Redesigning a minibinder against GldH

The target was the gliding motility lipoprotein GldH from Bacteroidota.

Target sequence: MKHRLGLLVLLLSVWLTACDTNTVYSEYEDIEDGKWFVNHAPAFTFRIEDANQRYNVYYNLRNALSYPYYNLYLTRYLSDSSGRVIESRLDELILMDPKTGEPRGDGLGDIFDHKVLIKPNYQFPKPGQYTIRIKQYMRQNPLPDVLSVGISVEKAGK

Starting minibinder sequence: SLEELKERAERVKEKLEEYLEEEGYDDWELEVQPSEDRDGNNTPGYEIKLTRTGDDEEELNAVIEEVGKYGSFELEDDNTIYLIIDDLEQ

Computed backbone of the complex, before any changes:
Amino acid sequence: MKHRLGLLVLLLSVWLTACDTNTVYSEYEDIEDGKWFVNHAPAFTFRIEDANQRYNVYYNLRNALSYPYYNLYLTRYLSDSSGRVIESRLDELILMDPKTGEPRGDGLGDIFDHKVLIKPNYQFPKPGQYTIRIKQYMRQNPLPDVLSVGISVEKAGK
Amino acid sequence: SLEELKERAERVKEKLEEYLEEEGYDDWELEVQPSEDRDGNNTPGYEIKLTRTGDDEEELNAVIEEVGKYGSFELEDDNTIYLIIDDLEQ
Repeated sequence: MKHRLGLLVLLLSVWLTACDTNTVYSEYEDIEDGKWFVNHAPAFTFRIEDANQRYNVYYNLRNALSYPYYNLYLTRYLSDSSGRVIESRLDELILMDPKTGEPRGDGLGDIFDHKVLIKPNYQFPKPGQYTIRIKQYMRQNPLPDVLSVGISVEKAGK
Repeated sequence: SLEELKERAERVKEKLEEYLEEEGYDDWELEVQPSEDRDGNNTPGYEIKLTRTGDDEEELNAVIEEVGKYGSFELEDDNTIYLIIDDLEQ
């Protein structure tokens, strides 16, 4: 009985480690009640093992159909393992066509998913831990109907 | 307008030069230039390229903090900072 349980645990461990080899990190943070306050800065921490590898960095974003704007301004802060902010950027995401009001992204019902490339083919300066903080930069506090926000990091491909 | 962005960039450069002089950081060179499209976006604007010859880490951290007061920035390496001047920032 003990040997069979140990073998089962080992087999389950192997199955749980079968992951996509190009994805380094992909996380979302839910925005409680779809109310994103200006002082709420979700942080996403990931590890870069190979600094000679190029990476694509994306925002992950999920909004409700009722989101009232065609765009979303976000500020992001990239920090290295020493805590030094090595990049600070203001980005504008276009979530729906400003002429037609047609939503962009992948819709299922009243929810739209966006994966927006923000750093194409990027080379991190060193291997190690990095953190990206994201703040909403709209002129509304709280900002409604953003359901989740996140970061994806993938090895750059062709 | 691009004229207004260039004038703003020149004013920010002057303020950064004053800061560097006050702190005694004399190994920096600053240049206003048209923005490079590093992220594949073709947004016209101006940037300030800050380059240095020294290697003082505390000095670098202090300059990064000061630069960040003026807008979006990125480090190319420990010796090169780009401060972006565009219409998205005030």

All structures and outcomes described here were computed predictions, and none was tested in the laboratory.

The first variant, p.Ser72Tyr, changed a binder loop serine that lay against target Arg89 and hydrogen-bonded to the backbone of target Leu90. Next to the starting design, which served as the first baseline, it was predicted to bind far worse and was discarded. No reliable complex emerged, possibly because the aromatic ring did not fit so near the target's backbone.

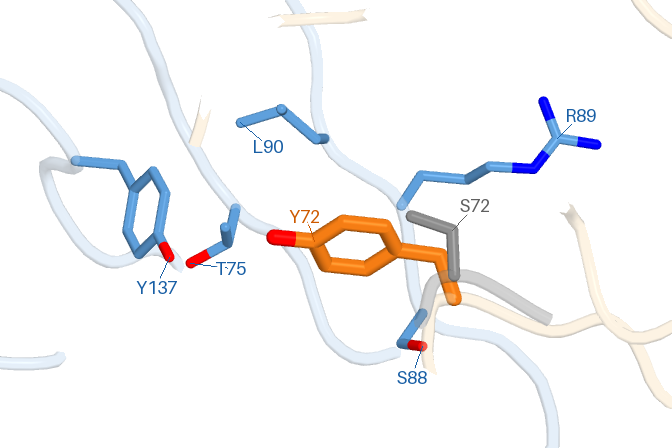
The p.Ser72Tyr change near target Ser88, Arg89 and Leu90, with the old side chain gray, the new one orange and target residues blue. Dashes in these pictures mark polar contacts in a single prediction; the text goes by what most predictions agree on, which may be fewer bonds.

In p.Glu57Asp/p.Phe73Gln, the binder's helical Glu57 had only grazed target Arg84, while its strand residue Phe73 had packed against target Val85 and Ser88 and shared a backbone hydrogen bond with the latter. Against the baseline, modelled binding was much weaker, and both changes were dropped. The binder could not be placed with confidence. Lost aromatic packing was a plausible cause, though neither change was tested alone.

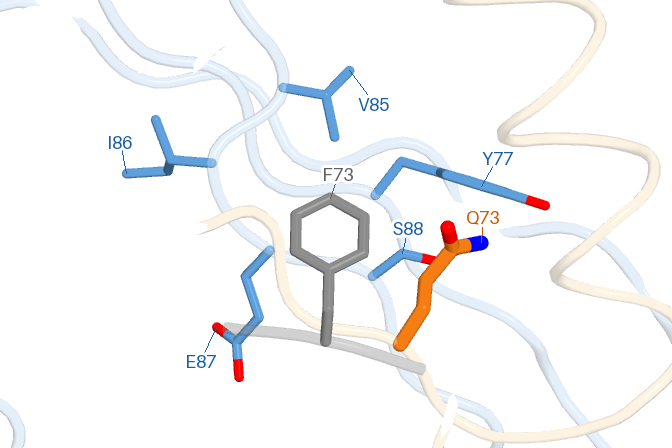
The p.Phe73Gln change near target Val85, Ile86, Glu87 and Ser88.

Variant p.Gly40Ile/p.Glu89Phe altered two binder loop residues: Gly40 had no stable contact, and Glu89 rested on target Leu90. Its predicted affinity increased, and it became the baseline. Ile40 reached target Leu93 and Ile118, Phe89 stayed on Leu90, and binder Glu74 gained a salt bridge to target Lys119. Covering nonpolar strand residues with nonpolar side chains probably helped, although each change's share was unknown.

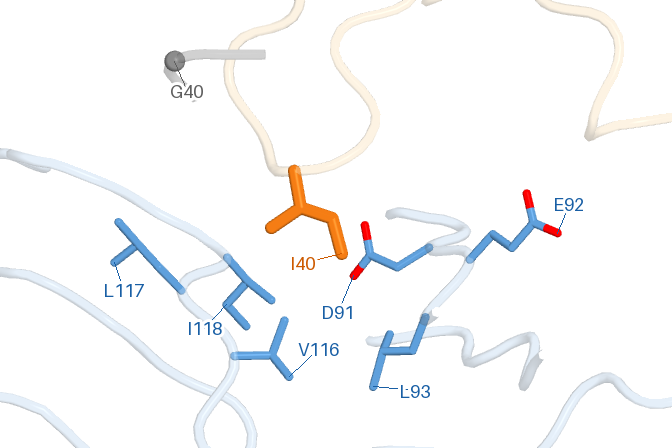
The p.Gly40Ile change near target Leu93 and Ile118, with the earlier binder overlaid on the variant's pose.

Next, p.Asp37Trp/p.Asp78Arg replaced two binder loop aspartates. Asp37 had no consistent partner, whereas Asp78 formed a salt bridge with target Arg84. Compared with the baseline, this variant was expected to bind far worse and was set aside. It gave no dependable binding geometry. An arginine facing Arg84 could have turned attraction into repulsion, but the bulky tryptophan may also have contributed.

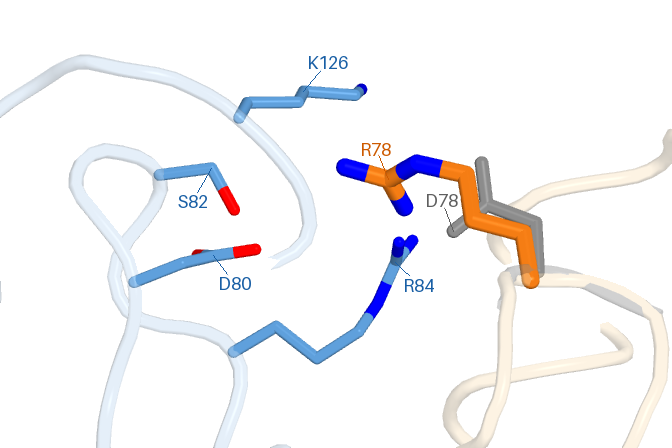
The p.Asp78Arg change, overlaid on the earlier design's pose, near target Arg84 and Lys126.

In p.Arg38Tyr/p.Asn41Phe, binder loop residue Arg38 had brushed target Arg89, and nearby Asn41 had hydrogen-bonded to the backbone of target Glu92. Computed binding was weaker than for the baseline, which stayed in place. Tyr38 found no lasting contact, and Phe41 lay against target Glu92 and Ile94. The new packing apparently did not make up for the contacts given up.

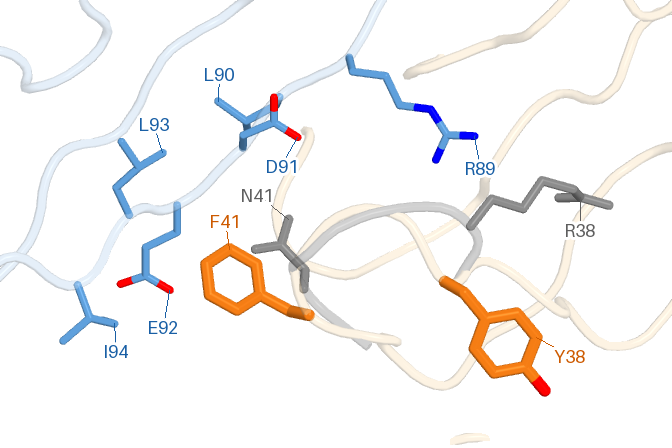
The p.Arg38Tyr/p.Asn41Phe changes near target Arg89, Glu92 and Ile94.

Variant p.Asn41Lys/p.Leu60Ile changed the same asparagine along with binder Leu60, a helix residue resting on target Arg84. Its predicted affinity decreased, so it was not kept. Lys41 formed a salt bridge with target Glu92, but Ile60 hardly reached Arg84. Binder Ile40 also lost target Ile118, and binder Glu74 lost its bridge to target Lys119. One new charge pair seemed unable to offset these scattered losses.

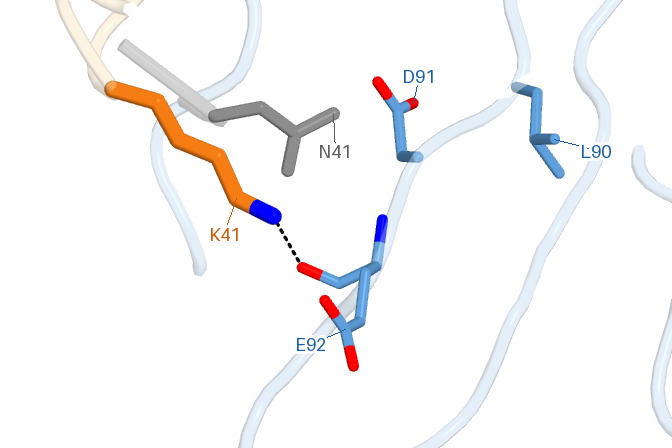
The p.Asn41Lys change near target Leu90, Asp91 and Glu92.

With p.Asn41Glu/p.Glu57Lys, the binder residues replaced were those bonded to the backbone of target Glu92 and grazing target Arg84, respectively. Next to the baseline, the variant was modelled to bind far worse and was dropped. No trustworthy complex was obtained. Repulsion was a reasonable guess, since the changes would put an acid near Glu92 and a base near Arg84.

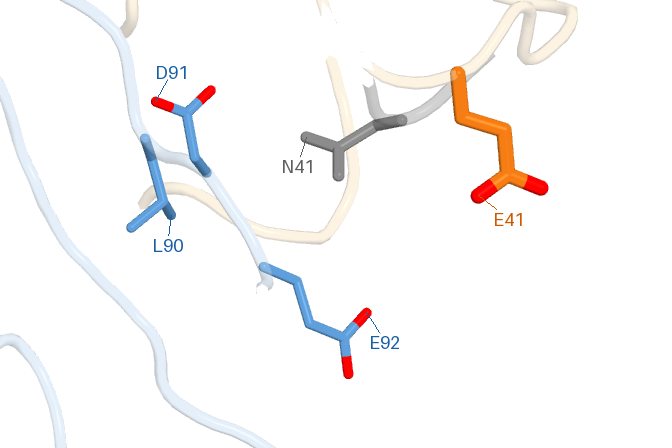
The p.Asn41Glu change near target Leu90, Asp91 and Glu92.

The single change p.Ile84Phe affected a binder strand residue that had only just reached target Arg89. Against the baseline, predicted binding was tighter, and the change was carried forward. Phe84 packed against Arg89, and binder Ile40 added a contact with target Asp91. The larger ring probably closed a gap, and aromatic faces generally suit arginine's flat, charged end.

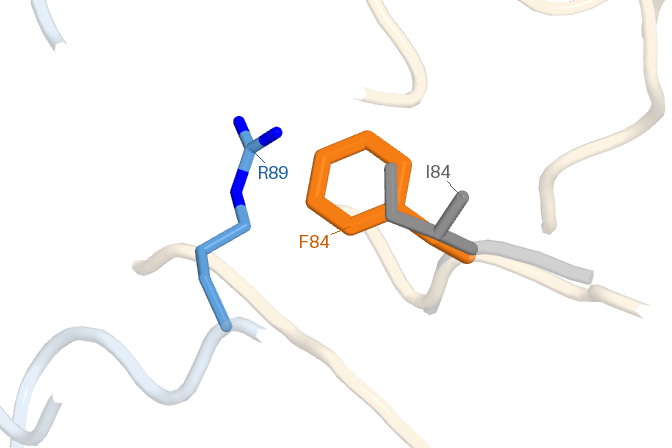
The p.Ile84Phe change beside target Arg89.

Variant p.Ser72Arg/p.Leu75Val replaced the binder serine beside target Arg89 and Leu90, and a strand leucine that held target Ile86 through packing and a backbone hydrogen bond. Its computed affinity decreased sharply, and the baseline stood. Val75 kept both interactions, while Arg72 spread over target Ser88, Arg89 and Leu90 without the serine's hydrogen bond. As with tyrosine, a large residue seemed unsuited to position 72, though the shorter valine could also have mattered.

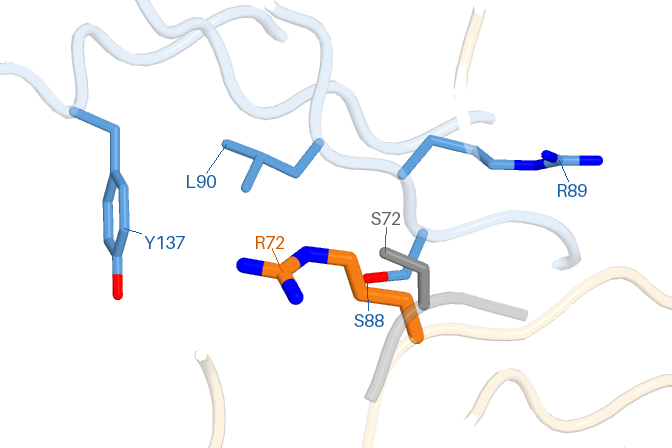
The p.Ser72Arg change near target Ser88, Arg89, Leu90 and Tyr137.

The change p.Tyr19Phe removed a hydroxyl from a residue in the binder's first helix that had no persistent target contact. The variant was predicted to bind about as well as the baseline and was not adopted. Phe19 made no stable contact either, which likely explained the similar result.

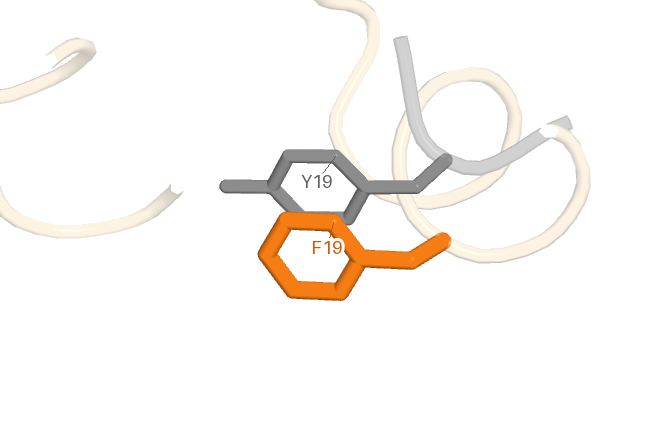
The p.Tyr19Phe change, with no target residue close enough to be drawn.

In p.Arg38Thr/p.Ser72Asn, binder Arg38 by now made a backbone hydrogen bond to target Arg89, and Ser72 still touched Arg89 and bonded to the backbone of target Leu90. Relative to the baseline, modelled binding was weaker, and the variant was discarded. All these interactions survived, and Asn72 even added target Ser88, so the contacts did not explain the decline.

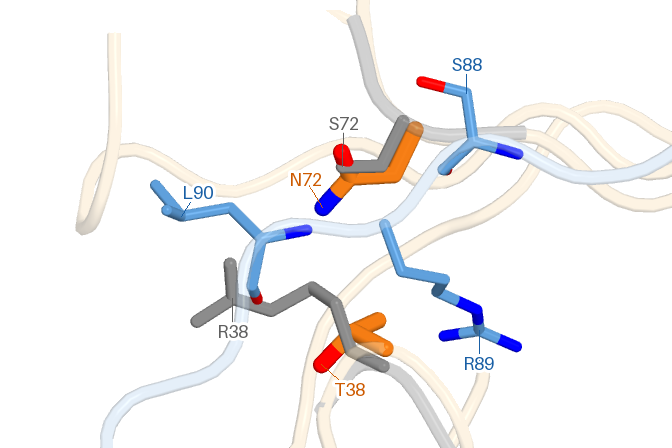
The p.Arg38Thr/p.Ser72Asn changes near target Ser88, Arg89 and Leu90.

Variant p.Glu57Asp/p.Asn61Asp altered two binder helix residues facing target Arg84, which Glu57 touched lightly and Asn61 held by a hydrogen bond. Its predicted affinity increased, making it the new baseline. Both aspartates formed salt bridges with Arg84, suggesting that two short acids one helical turn apart suited this exposed positive charge. Since p.Glu57Asp was acceptable here, p.Phe73Gln became the likelier cause of the loss when those two were paired.

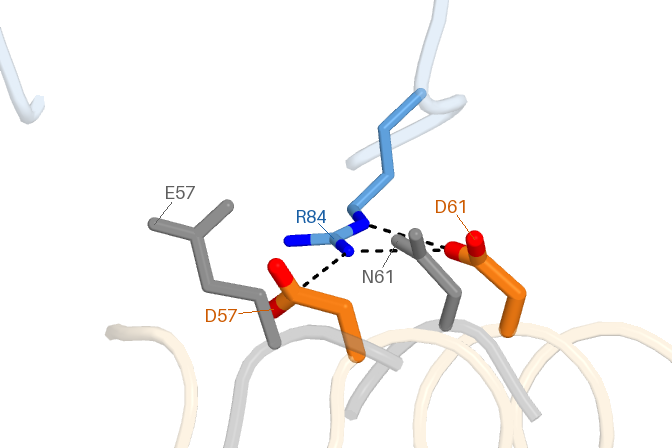
The p.Glu57Asp/p.Asn61Asp changes beside target Arg84.

Then p.Phe84Gln replaced the binder ring lying against target Arg89 with a polar amide. Next to the baseline, the variant was expected to bind worse, so Phe84 stayed. Gln84 hydrogen-bonded to Arg89 instead of packing against it. Together with the isoleucine comparison, this suggested that a broad aromatic surface was worth more here than one hydrogen bond.

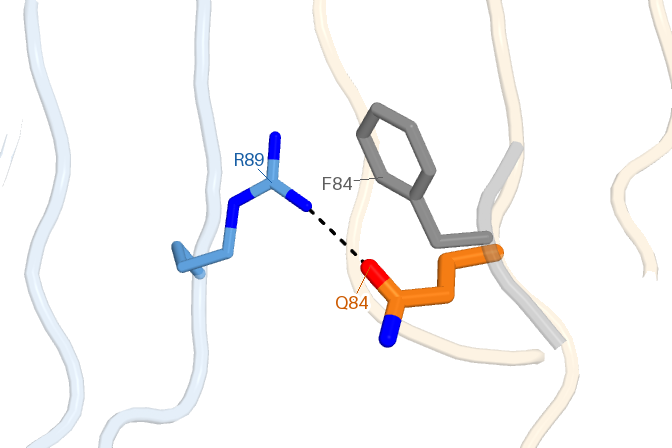
The p.Phe84Gln change beside target Arg89.

In p.Leu75Phe/p.Asp78Glu, binder Leu75 had paired with target Ile86, and binder Asp78 had bridged to target Arg84. Against the baseline, computed binding was far weaker, and neither change was kept. Phe75 retained the packing and backbone bond, whereas Glu78 bridged to target Lys126 instead. The longer acid may have disturbed the group around Arg84, or the ring may have fitted poorly, but the contacts did not clearly account for so large a loss.

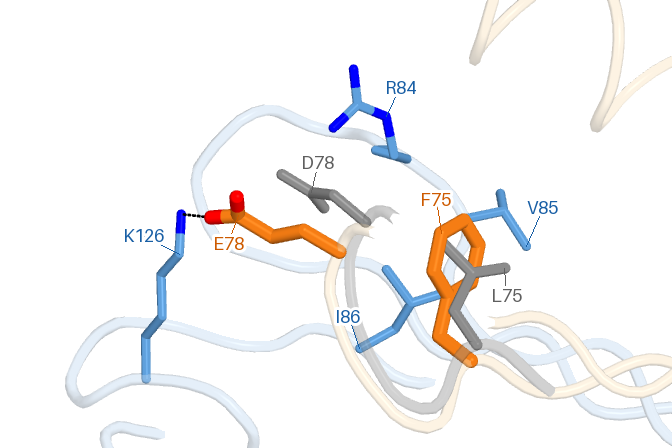
The p.Leu75Phe/p.Asp78Glu changes near target Arg84, Ile86 and Lys126.

Variant p.Asp39Arg/p.Phe84Asn changed two binder neighbours of target Arg89: loop residue Asp39, by now in only marginal contact, and the packed Phe84. Its predicted affinity decreased greatly, leaving the baseline unchanged. Neither new residue held a stable contact. Binder Glu74 lost its packing against target Glu87 and its bridge to Arg89, although binder Leu88 reached target Tyr73. Removing the ring while adding a positive charge probably left Arg89 poorly accommodated.

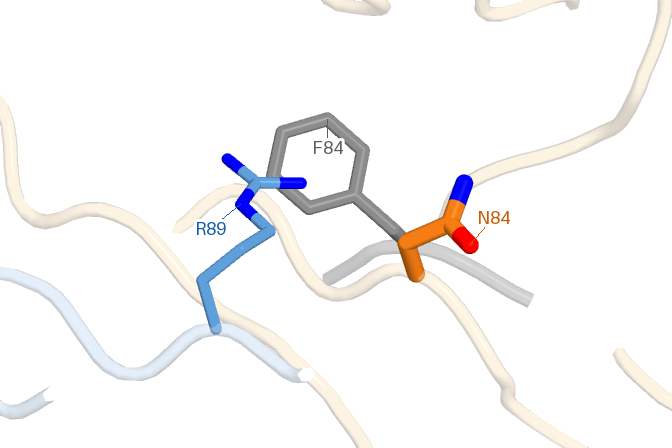
The p.Phe84Asn change beside target Arg89.

Variant p.Asp39Gly/p.Glu74Ser changed the same aspartate and binder strand residue Glu74, which bridged to target Arg89 but also pressed against the like charge of target Glu87. Next to the baseline, it was predicted to bind better, and both changes were kept. Ser74 packed against Glu87 and hydrogen-bonded to it, Gly39 merely brushed Arg89, and binder Asp37 gained a salt bridge to that arginine. The pair probably relieved repulsion while leaving Arg89 an acidic partner.

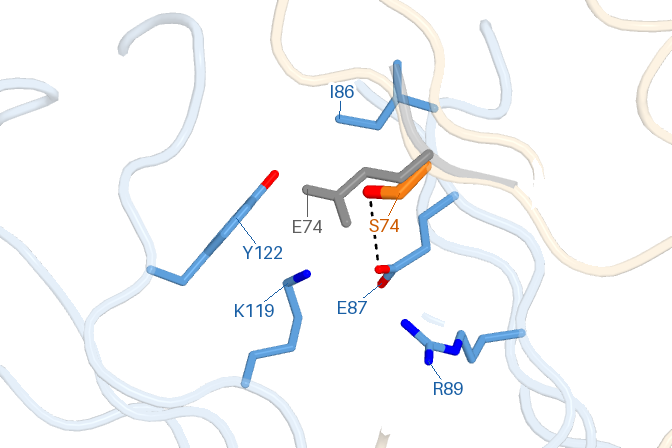
The p.Glu74Ser change near target Glu87, Arg89 and Lys119.

That variant was the best overall. It carried p.Asp39Gly/p.Gly40Ile/p.Glu57Asp/p.Asn61Asp/p.Glu74Ser/p.Ile84Phe/p.Glu89Phe, had a confidently modelled interface, and was predicted to bind far better than the starting design.

Final sequence: SLEELKERAERVKEKLEEYLEEEGYDDWELEVQPSEDRGINNTPGYEIKLTRTGDDDEELDAVIEEVGKYGSFSLEDDNTIYLFIDDLFQ

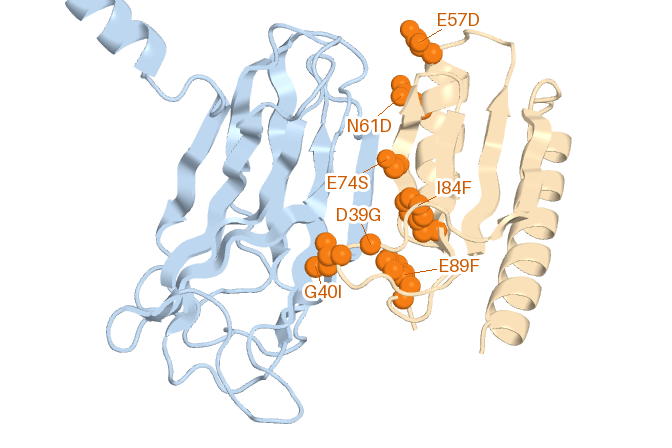
The whole final complex, with the target pale blue, the binder pale orange and side chains that differ from the start as orange spheres.

Overall, the predictions favored a binder strand paired with the target's, with Phe73 and Leu75 providing nonpolar packing and backbone bonds to target Ser88 and Ile86, and a small neutral Ser74 facing target Glu87. Target Arg84 was best served by short acids at binder positions 57, 61 and 78, supported by Leu60 and Ile64. Target Arg89 suited an aromatic ring at binder position 84 and an acid at 37. Nonpolar binder residues covered the remaining patches, with Ile40 on target Leu93 and Ile118, and Leu88 and Phe89 on target Leu90.

The predictions also favored keeping binder Ser72 and Asn41, small polar residues bonded to the target's backbone. They argued against enlarging position 72 or making position 84 polar. With less certainty, because those changes came in pairs, they also argued against replacing binder residues 41, 73, 75 or 78, and against placing positive charges near target Arg84 and Arg89.